Interviewer: A tyrosine on an exposed strand marks this site on a bacterial thioesterase-like protein, and a 71-residue minibinder lies against it.

The target is: MSAGIVAPFDAYGARVRPEWIDHNGHMNMGYYLVVFDLASDEFWRWIGLDDAHRRGRRVTTFCLEAHVTYHREVREGDPLRFRTRLLAHDVKRVHFFHEMLHAAQGYLAATNEVLSLHVSLETRRGAPMAPEILERLARIQAAHAGLPRPPQVGRTMGLGAAPTTR

The starting binder is: GFEEMLESLEKLAKKLRALSPNLSAEVDVEPNEDADDDDDPPYSASLRWRFHDEDFDAFDINKKIFALLLS

A model of the two together, with the target as the first chain:
Amino acid sequence: MSAGIVAPFDAYGARVRPEWIDHNGHMNMGYYLVVFDLASDEFWRWIGLDDAHRRGRRVTTFCLEAHVTYHREVREGDPLRFRTRLLAHDVKRVHFFHEMLHAAQGYLAATNEVLSLHVSLETRRGAPMAPEILERLARIQAAHAGLPRPPQVGRTMGLGAAPTTR
Amino acid sequence: GFEEMLESLEKLAKKLRALSPNLSAEVDVEPNEDADDDDDPPYSASLRWRFHDEDFDAFDINKKIFALLLS
């Protein structure tokens, strides 16, 4: 039974640090990706792919594709909270989606759609996840299946392009 | 502003593409369908990157991506 599986996963939060801020006082665009990667680490840990598992099985995860959408700026010291949902998985890949929210004001600052690959450190290639991880992912997938599909997921390069200069 | 953000994202995308011939990066403008009041901008910017060769040393490319992001 998937009782007790939170949907979406929402245990990670952070504050915007001074080192994330560029010379213009805005959060550096690259640091959005770094902070989202921290949220991914917490999601992997929650799945069961924590440091002990990674070391013991000699595995890691790599981001193959990321699609970050920037909605509203955040400022130094702002409290952030994250929601993460599982979109799909197979034996060696996991597709998931993060929302970065201003924790006090409630607005959506950014999103990140991620496709990640489970990798053997021995071969440096994609490898199936351990059975206990796959069983956990199946339960999470069932728990997250009823969540509305985010509008940012699966957007192609041309869909939002303004008919600009023409 | 939004225009400044797009310029920053284009510079980042250019740097990402330079890391590997197997790494693509694109900046786009998308409708902000989550806009729920007059103060929300009508468009949002996005950055997509993708590594096209999962059989070769994706570990080293990921390390290079994050080293770039931290610089």

How do they meet?

Designer: The binder's second strand pairs with the target's strand from Leu64 to that tyrosine, Tyr70. The binder's first helix also covers Tyr70, while its second rests on target Phe62, Leu33 and Val34. All structures and binding changes here are computational predictions, not observations.

Interviewer: What do the binder's strand mutations Asp28His, Ser44Asn and Ser46Phe do?

Designer: Their predicted effect is negative, so the start remains the current lead. Asn44 hydrogen-bonds to target His71 and Phe46 reaches target His67, but His28 finds no stable partner and binder Leu69 leaves target Val34. No single mutation can be blamed.

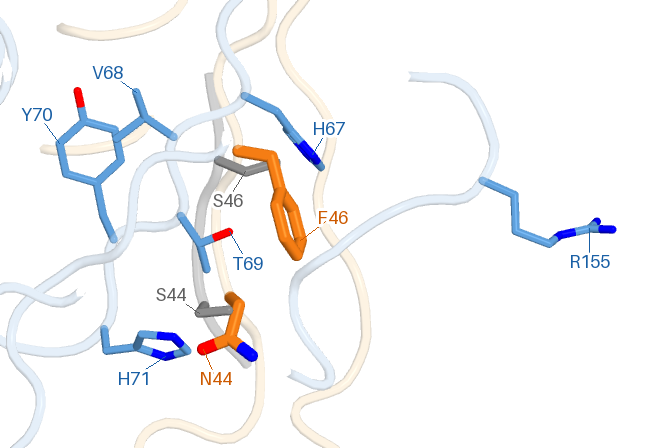
Ser46Phe and Ser44Asn near target His67, Thr69 and His71, with old side chains gray, new ones orange and target residues blue. Here and below, any dashes link polar atoms that lie close in one sampled model; the text counts only contacts that most of the models share.

Interviewer: And Glu33Ile, in a loop?

Designer: It is predicted to be harmless, without improving on the current lead. Neither side chain holds a lasting contact with the target.

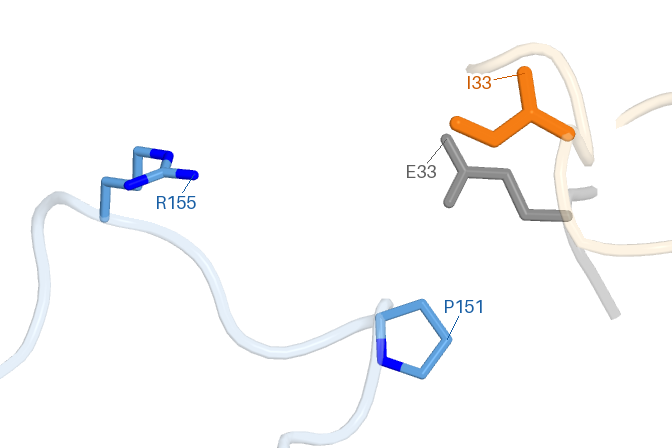
Glu33Ile near target Pro151 and Arg155.

Interviewer: What about Glu26Asp and Arg48Ala on the strands, with Asp60Asn on the second helix?

Designer: The predicted effect is neutral. The binder gives up packing on target Met157 and salt bridges to target Glu65 and Arg124. Those bridges may be worth little because water competes for the charges.

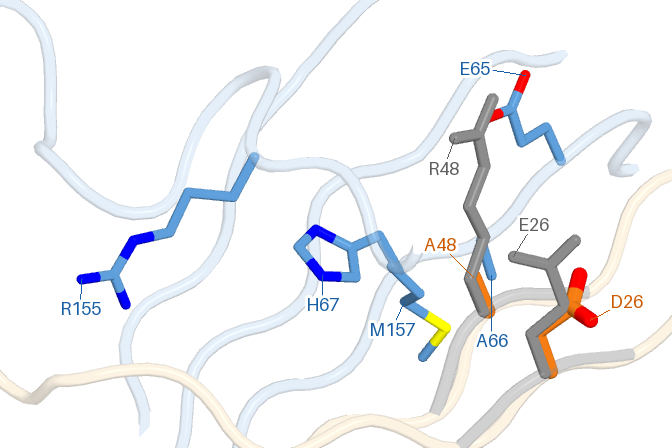
Arg48Ala and Glu26Asp near target Glu65, His67 and Met157.

Interviewer: Asp34Gln in the loop, with Phe59Gly on the second helix?

Designer: The pair is predicted to be harmless. Gln34 trades a hydrogen bond to target Gln152 for packing on His71 and Pro151. Gly59 loses the ring's contacts, but binder Phe56 moves onto target Phe62, perhaps compensating.

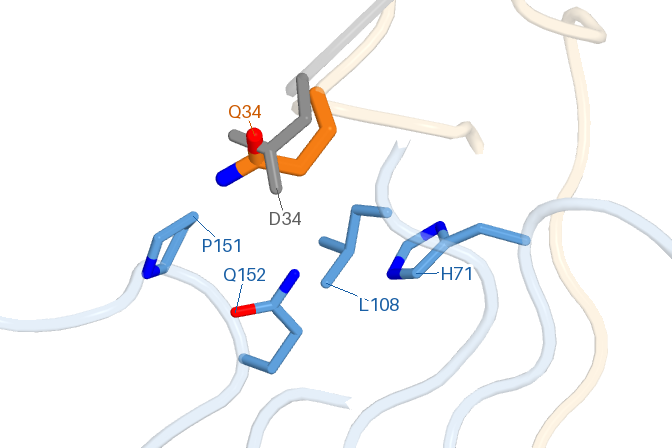
Asp34Gln near target His71, Pro151 and Gln152.

Interviewer: How does Leu70Arg fare, at the end of that helix?

Designer: It is predicted to be helpful and gives a new current lead. Leucine touches only target Val34, whereas arginine also reaches Tyr31. Its long chain can probably lie across both while its charge stays in water.

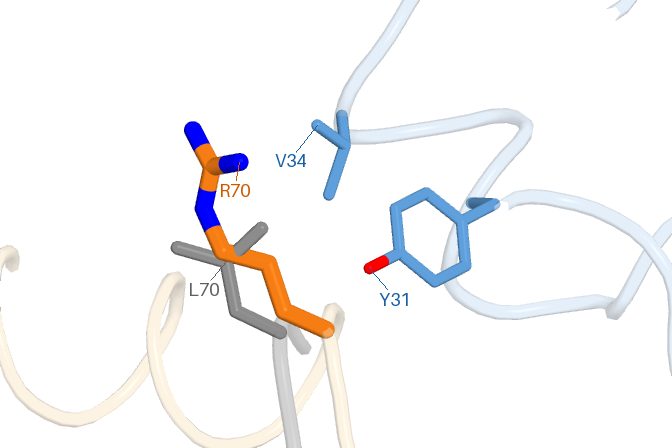
Leu70Arg beside target Tyr31 and Val34.

Interviewer: Next come Leu47Ser, on the pairing strand, and Asn62Met, on the second helix.

Designer: The predicted effect is strongly negative. Ser47 keeps the backbone bond to target Val68 and adds a hydrogen bond to Tyr70, while Met62 loses one to the backbone of target Cys63. A small polar residue may suit this nonpolar spot poorly, though either mutation could be responsible.

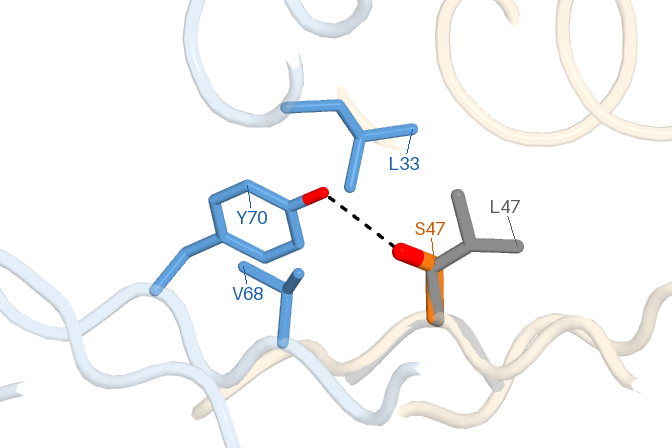
Leu47Ser near target Leu33, Val68 and Tyr70.

Interviewer: And Leu47Tyr alone?

Designer: It is predicted to be very harmful. The backbone bond survives and the ring packs on target Val68, so the contacts offer no explanation. My inference is that the space suits leucine's size and nonpolar character.

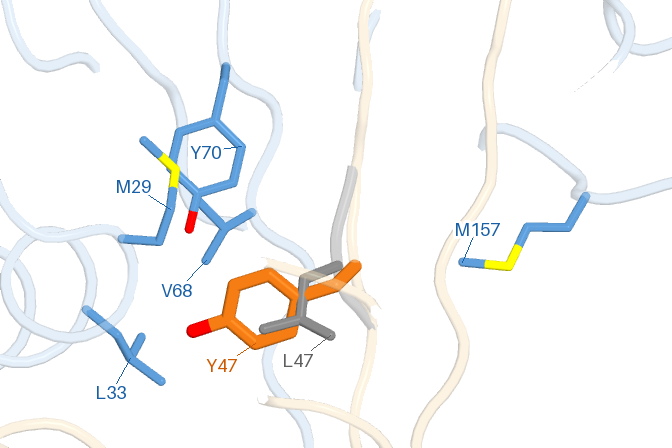
Leu47Tyr among target Met29, Leu33, Val68 and Tyr70.

Interviewer: What of Asp28Glu and Ala45Met on the strands, plus Phe66Tyr on the second helix?

Designer: Their predicted effect is neutral. Glu28 stays clear of the target, and Met45 preserves the backbone bond to target Tyr70, which needs no particular side chain. Tyr66 keeps target Asp37 but loses Val34.

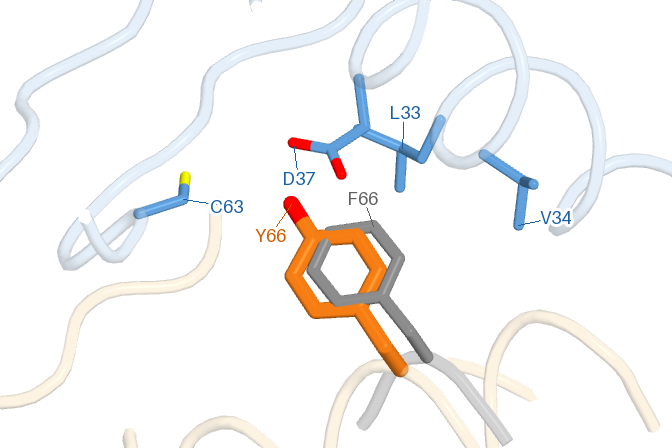
Phe66Tyr near target Val34 and Asp37.

Interviewer: Suppose the loop takes Glu33Ile and Asp34Glu, and the second helix Ala58Leu?

Designer: The predicted effect is positive, and all three enter the current lead. Ile33 settles on target Pro151, and Glu34 on target His71 and Leu108. Leu58 covers target Leu64 as well as Phe62. Burying more nonpolar surface plausibly helps, but the credit belongs to the set.

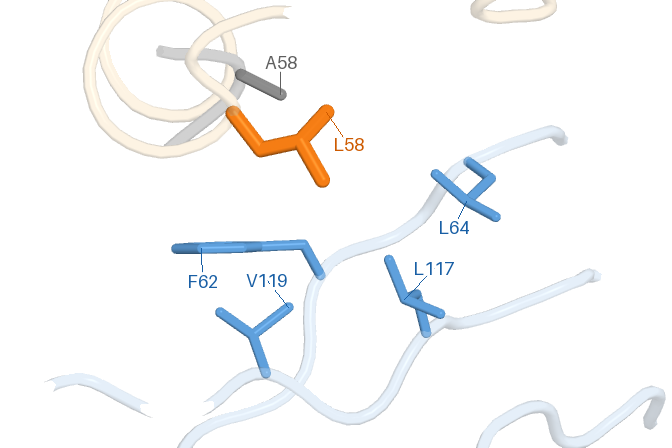
Ala58Leu beside target Phe62 and Leu64.

Interviewer: Then Leu58Tyr?

Designer: That is predicted to be harmless, and leucine stays. The ring touches the same target residues, Phe62 and Leu64, so its extra bulk seems to add nothing.

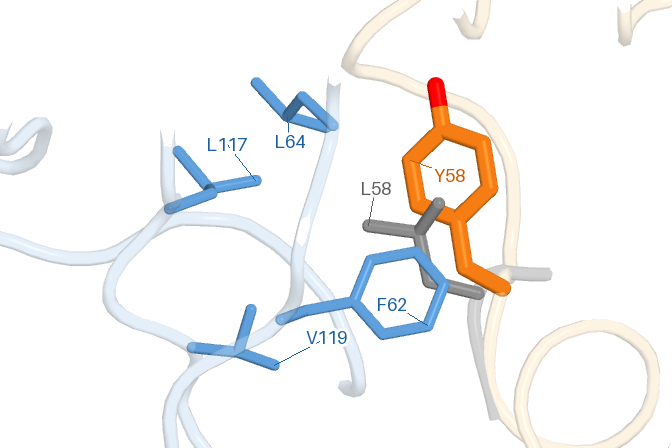
Leu58Tyr beside target Phe62 and Leu64.

Interviewer: How about Asn32His in the loop and Ser46Tyr on the pairing strand?

Designer: Together they are predicted to be harmful. His32 keeps a hydrogen bond to the backbone of target His71 but loses the other to that residue. Tyr46 replaces serine's hydrogen bond to target His67 with packing. Both rounds with a ring at binder position 46 fare worse, though neither isolates it.

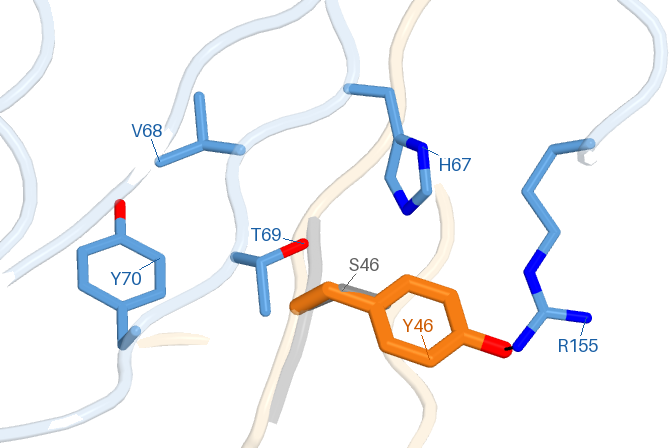
Ser46Tyr near target His67 and Thr69.

Interviewer: Phe51Asp, at the end of that strand?

Designer: The predicted effect is neutral. Aspartate makes the same backbone bond to target Leu64, suggesting that the main chain does the work here.

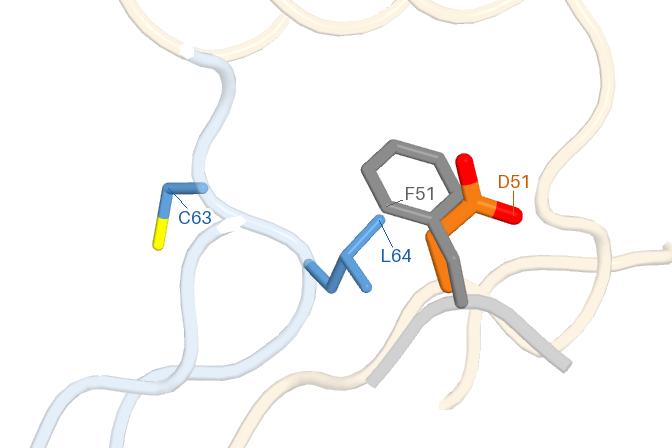
Phe51Asp beside target Cys63 and Leu64.

Interviewer: What happens with Leu12Tyr in the first helix and Trp49Asp on the pairing strand?

Designer: The predicted effect is severely negative, and the model cannot place the binder reliably. In the current lead, Leu12 only grazes target Gly30, while Trp49 spans target Cys63 to Ala66. Putting a charge in place of that ring could be costly, but Tyr12 might also disturb the fold.

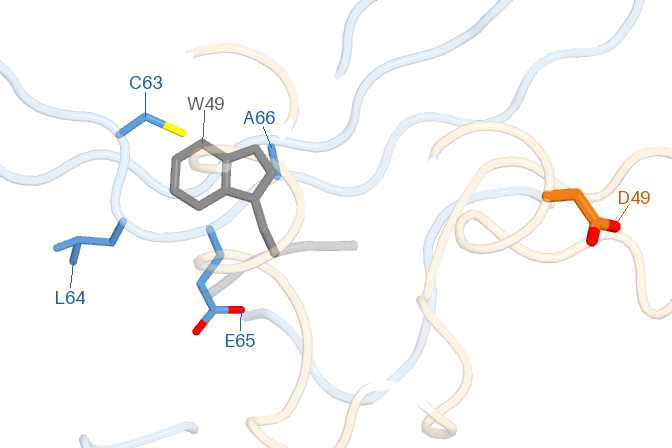
Trp49Asp, laid onto the earlier design's pose, beside target Cys63 to Ala66.

Interviewer: And its neighbor, with Arg48Val?

Designer: This is predicted to be harmless. Valine still packs on target His67, and arginine's hydrogen bond to target Thr156 appears dispensable.

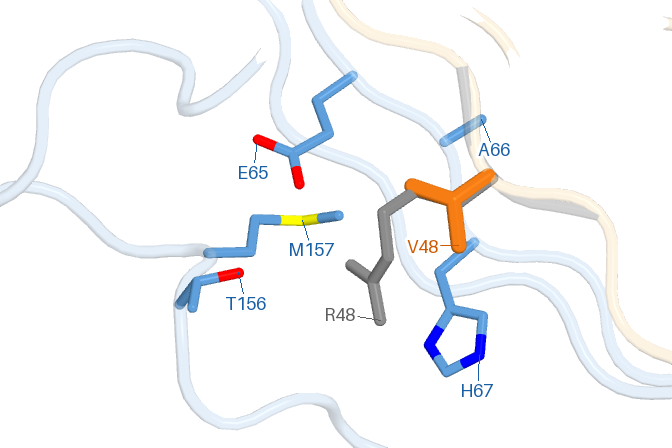
Arg48Val near target His67 and Thr156.

Interviewer: What does Leu47Tyr do in the current lead?

Designer: Again, it is predicted to be very harmful. The ring now touches target Leu33 and the backbone bond to Val68 holds, while binder Trp49 loses target Leu64. Crowding is possible, but the contacts do not establish it.

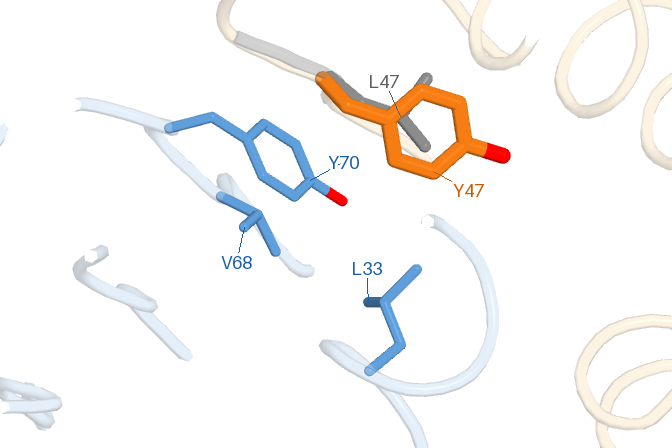
Leu47Tyr near target Leu33, Val68 and Tyr70.

Interviewer: Take Asp40Val in the loop, Ser44Ala on the pairing strand and Phe59Ala on the second helix.

Designer: The predicted effect is neutral. Val40 packs on target Arg72 in place of a salt bridge, and Ala44, like serine, only skims the target. Ala59 keeps target Phe62 but loses Thr60, Val119, Leu121 and Arg124. The ring may be expendable, or the other mutations may offset its loss.

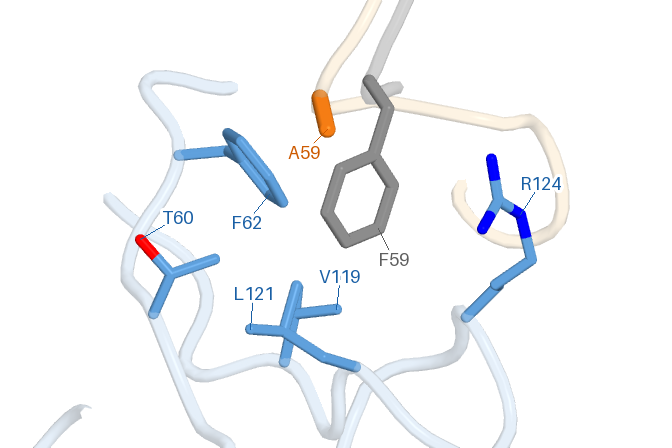
Phe59Ala near target Thr60, Phe62, Val119, Leu121 and Arg124.

Interviewer: And Asp40Val with Trp49Phe on the pairing strand?

Designer: This pair is predicted to be helpful and joins the current lead. Val40 again packs on target Arg72. Phe49 keeps target Cys63 and Ala66, gives up Leu64 and Glu65, and reaches Leu33, while binder Leu69 regains target Val34. The smaller ring may fit better between the target's strand and helix, though this round does not isolate it.

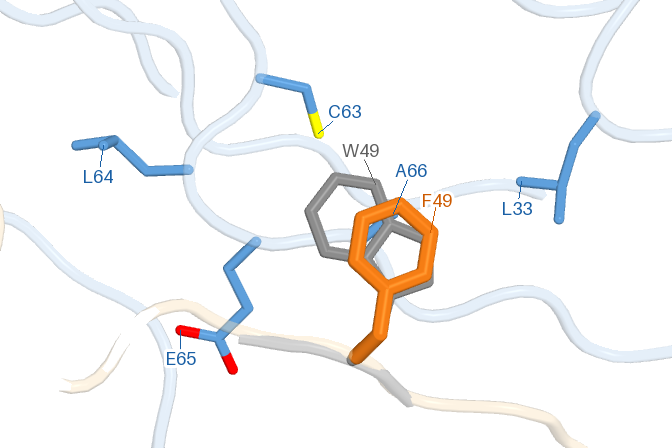
Trp49Phe near target Leu33, Cys63 and Ala66.

Interviewer: What about Ser44Ala by itself?

Designer: Its predicted effect is neutral, so serine stays. Alanine loosens the contact with target His71, apparently at little cost.

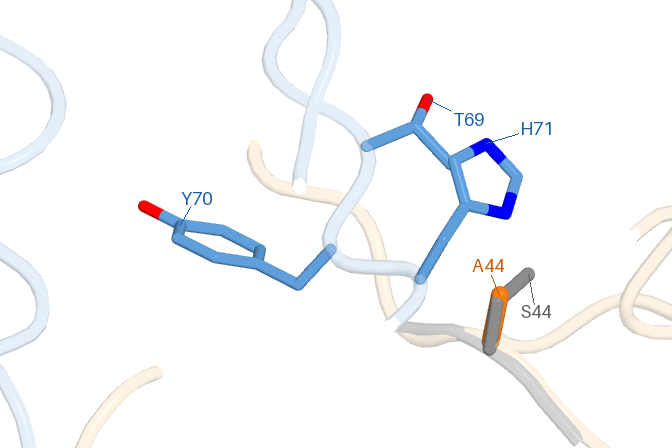
Ser44Ala near target Thr69, Tyr70 and His71.

Interviewer: Which design comes out best overall?

Designer: The one carrying Glu33Ile, Asp34Glu, Asp40Val, Trp49Phe, Ala58Leu and Leu70Arg. It is predicted to bind far better than the start, with a confidently modelled interface.

Its sequence is: GFEEMLESLEKLAKKLRALSPNLSAEVDVEPNIEADDDDVPPYSASLRFRFHDEDFDLFDINKKIFALLRS

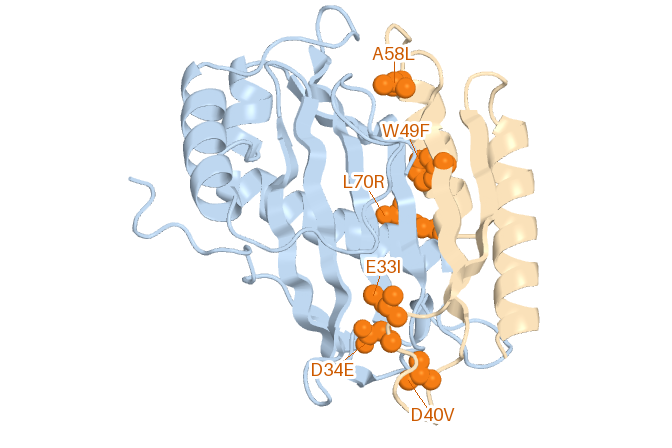
The final complex, with the target pale blue, the binder pale orange and side chains that differ from the start as orange spheres.

Interviewer: So what does this target want from a binder?

Designer: The predictions favor a strand whose positions 45, 47, 49 and 51 pair with the backbone of target Tyr70, Val68, Ala66 and Leu64. Along it, they favor leucine at 47, an aromatic ring at 49 and probably a small polar residue at 46, while 48 and 51 are tolerant.

Around that strand, the best model has binder Met5 and Leu9 covering target Met29 and Tyr70, leucine at 58 on target Phe62, and arginine at 70 across target Tyr31 and Val34. In the loop, Asn32 hydrogen-bonds to target His71, with Ile33, Glu34 and Val40 packing nearby. Individual salt bridges seem to matter less than fit.

The clearest thing to avoid is tyrosine at binder position 47. Serine there, aspartate at 49 and rings at 46 are also suspect, though each appears only alongside other mutations.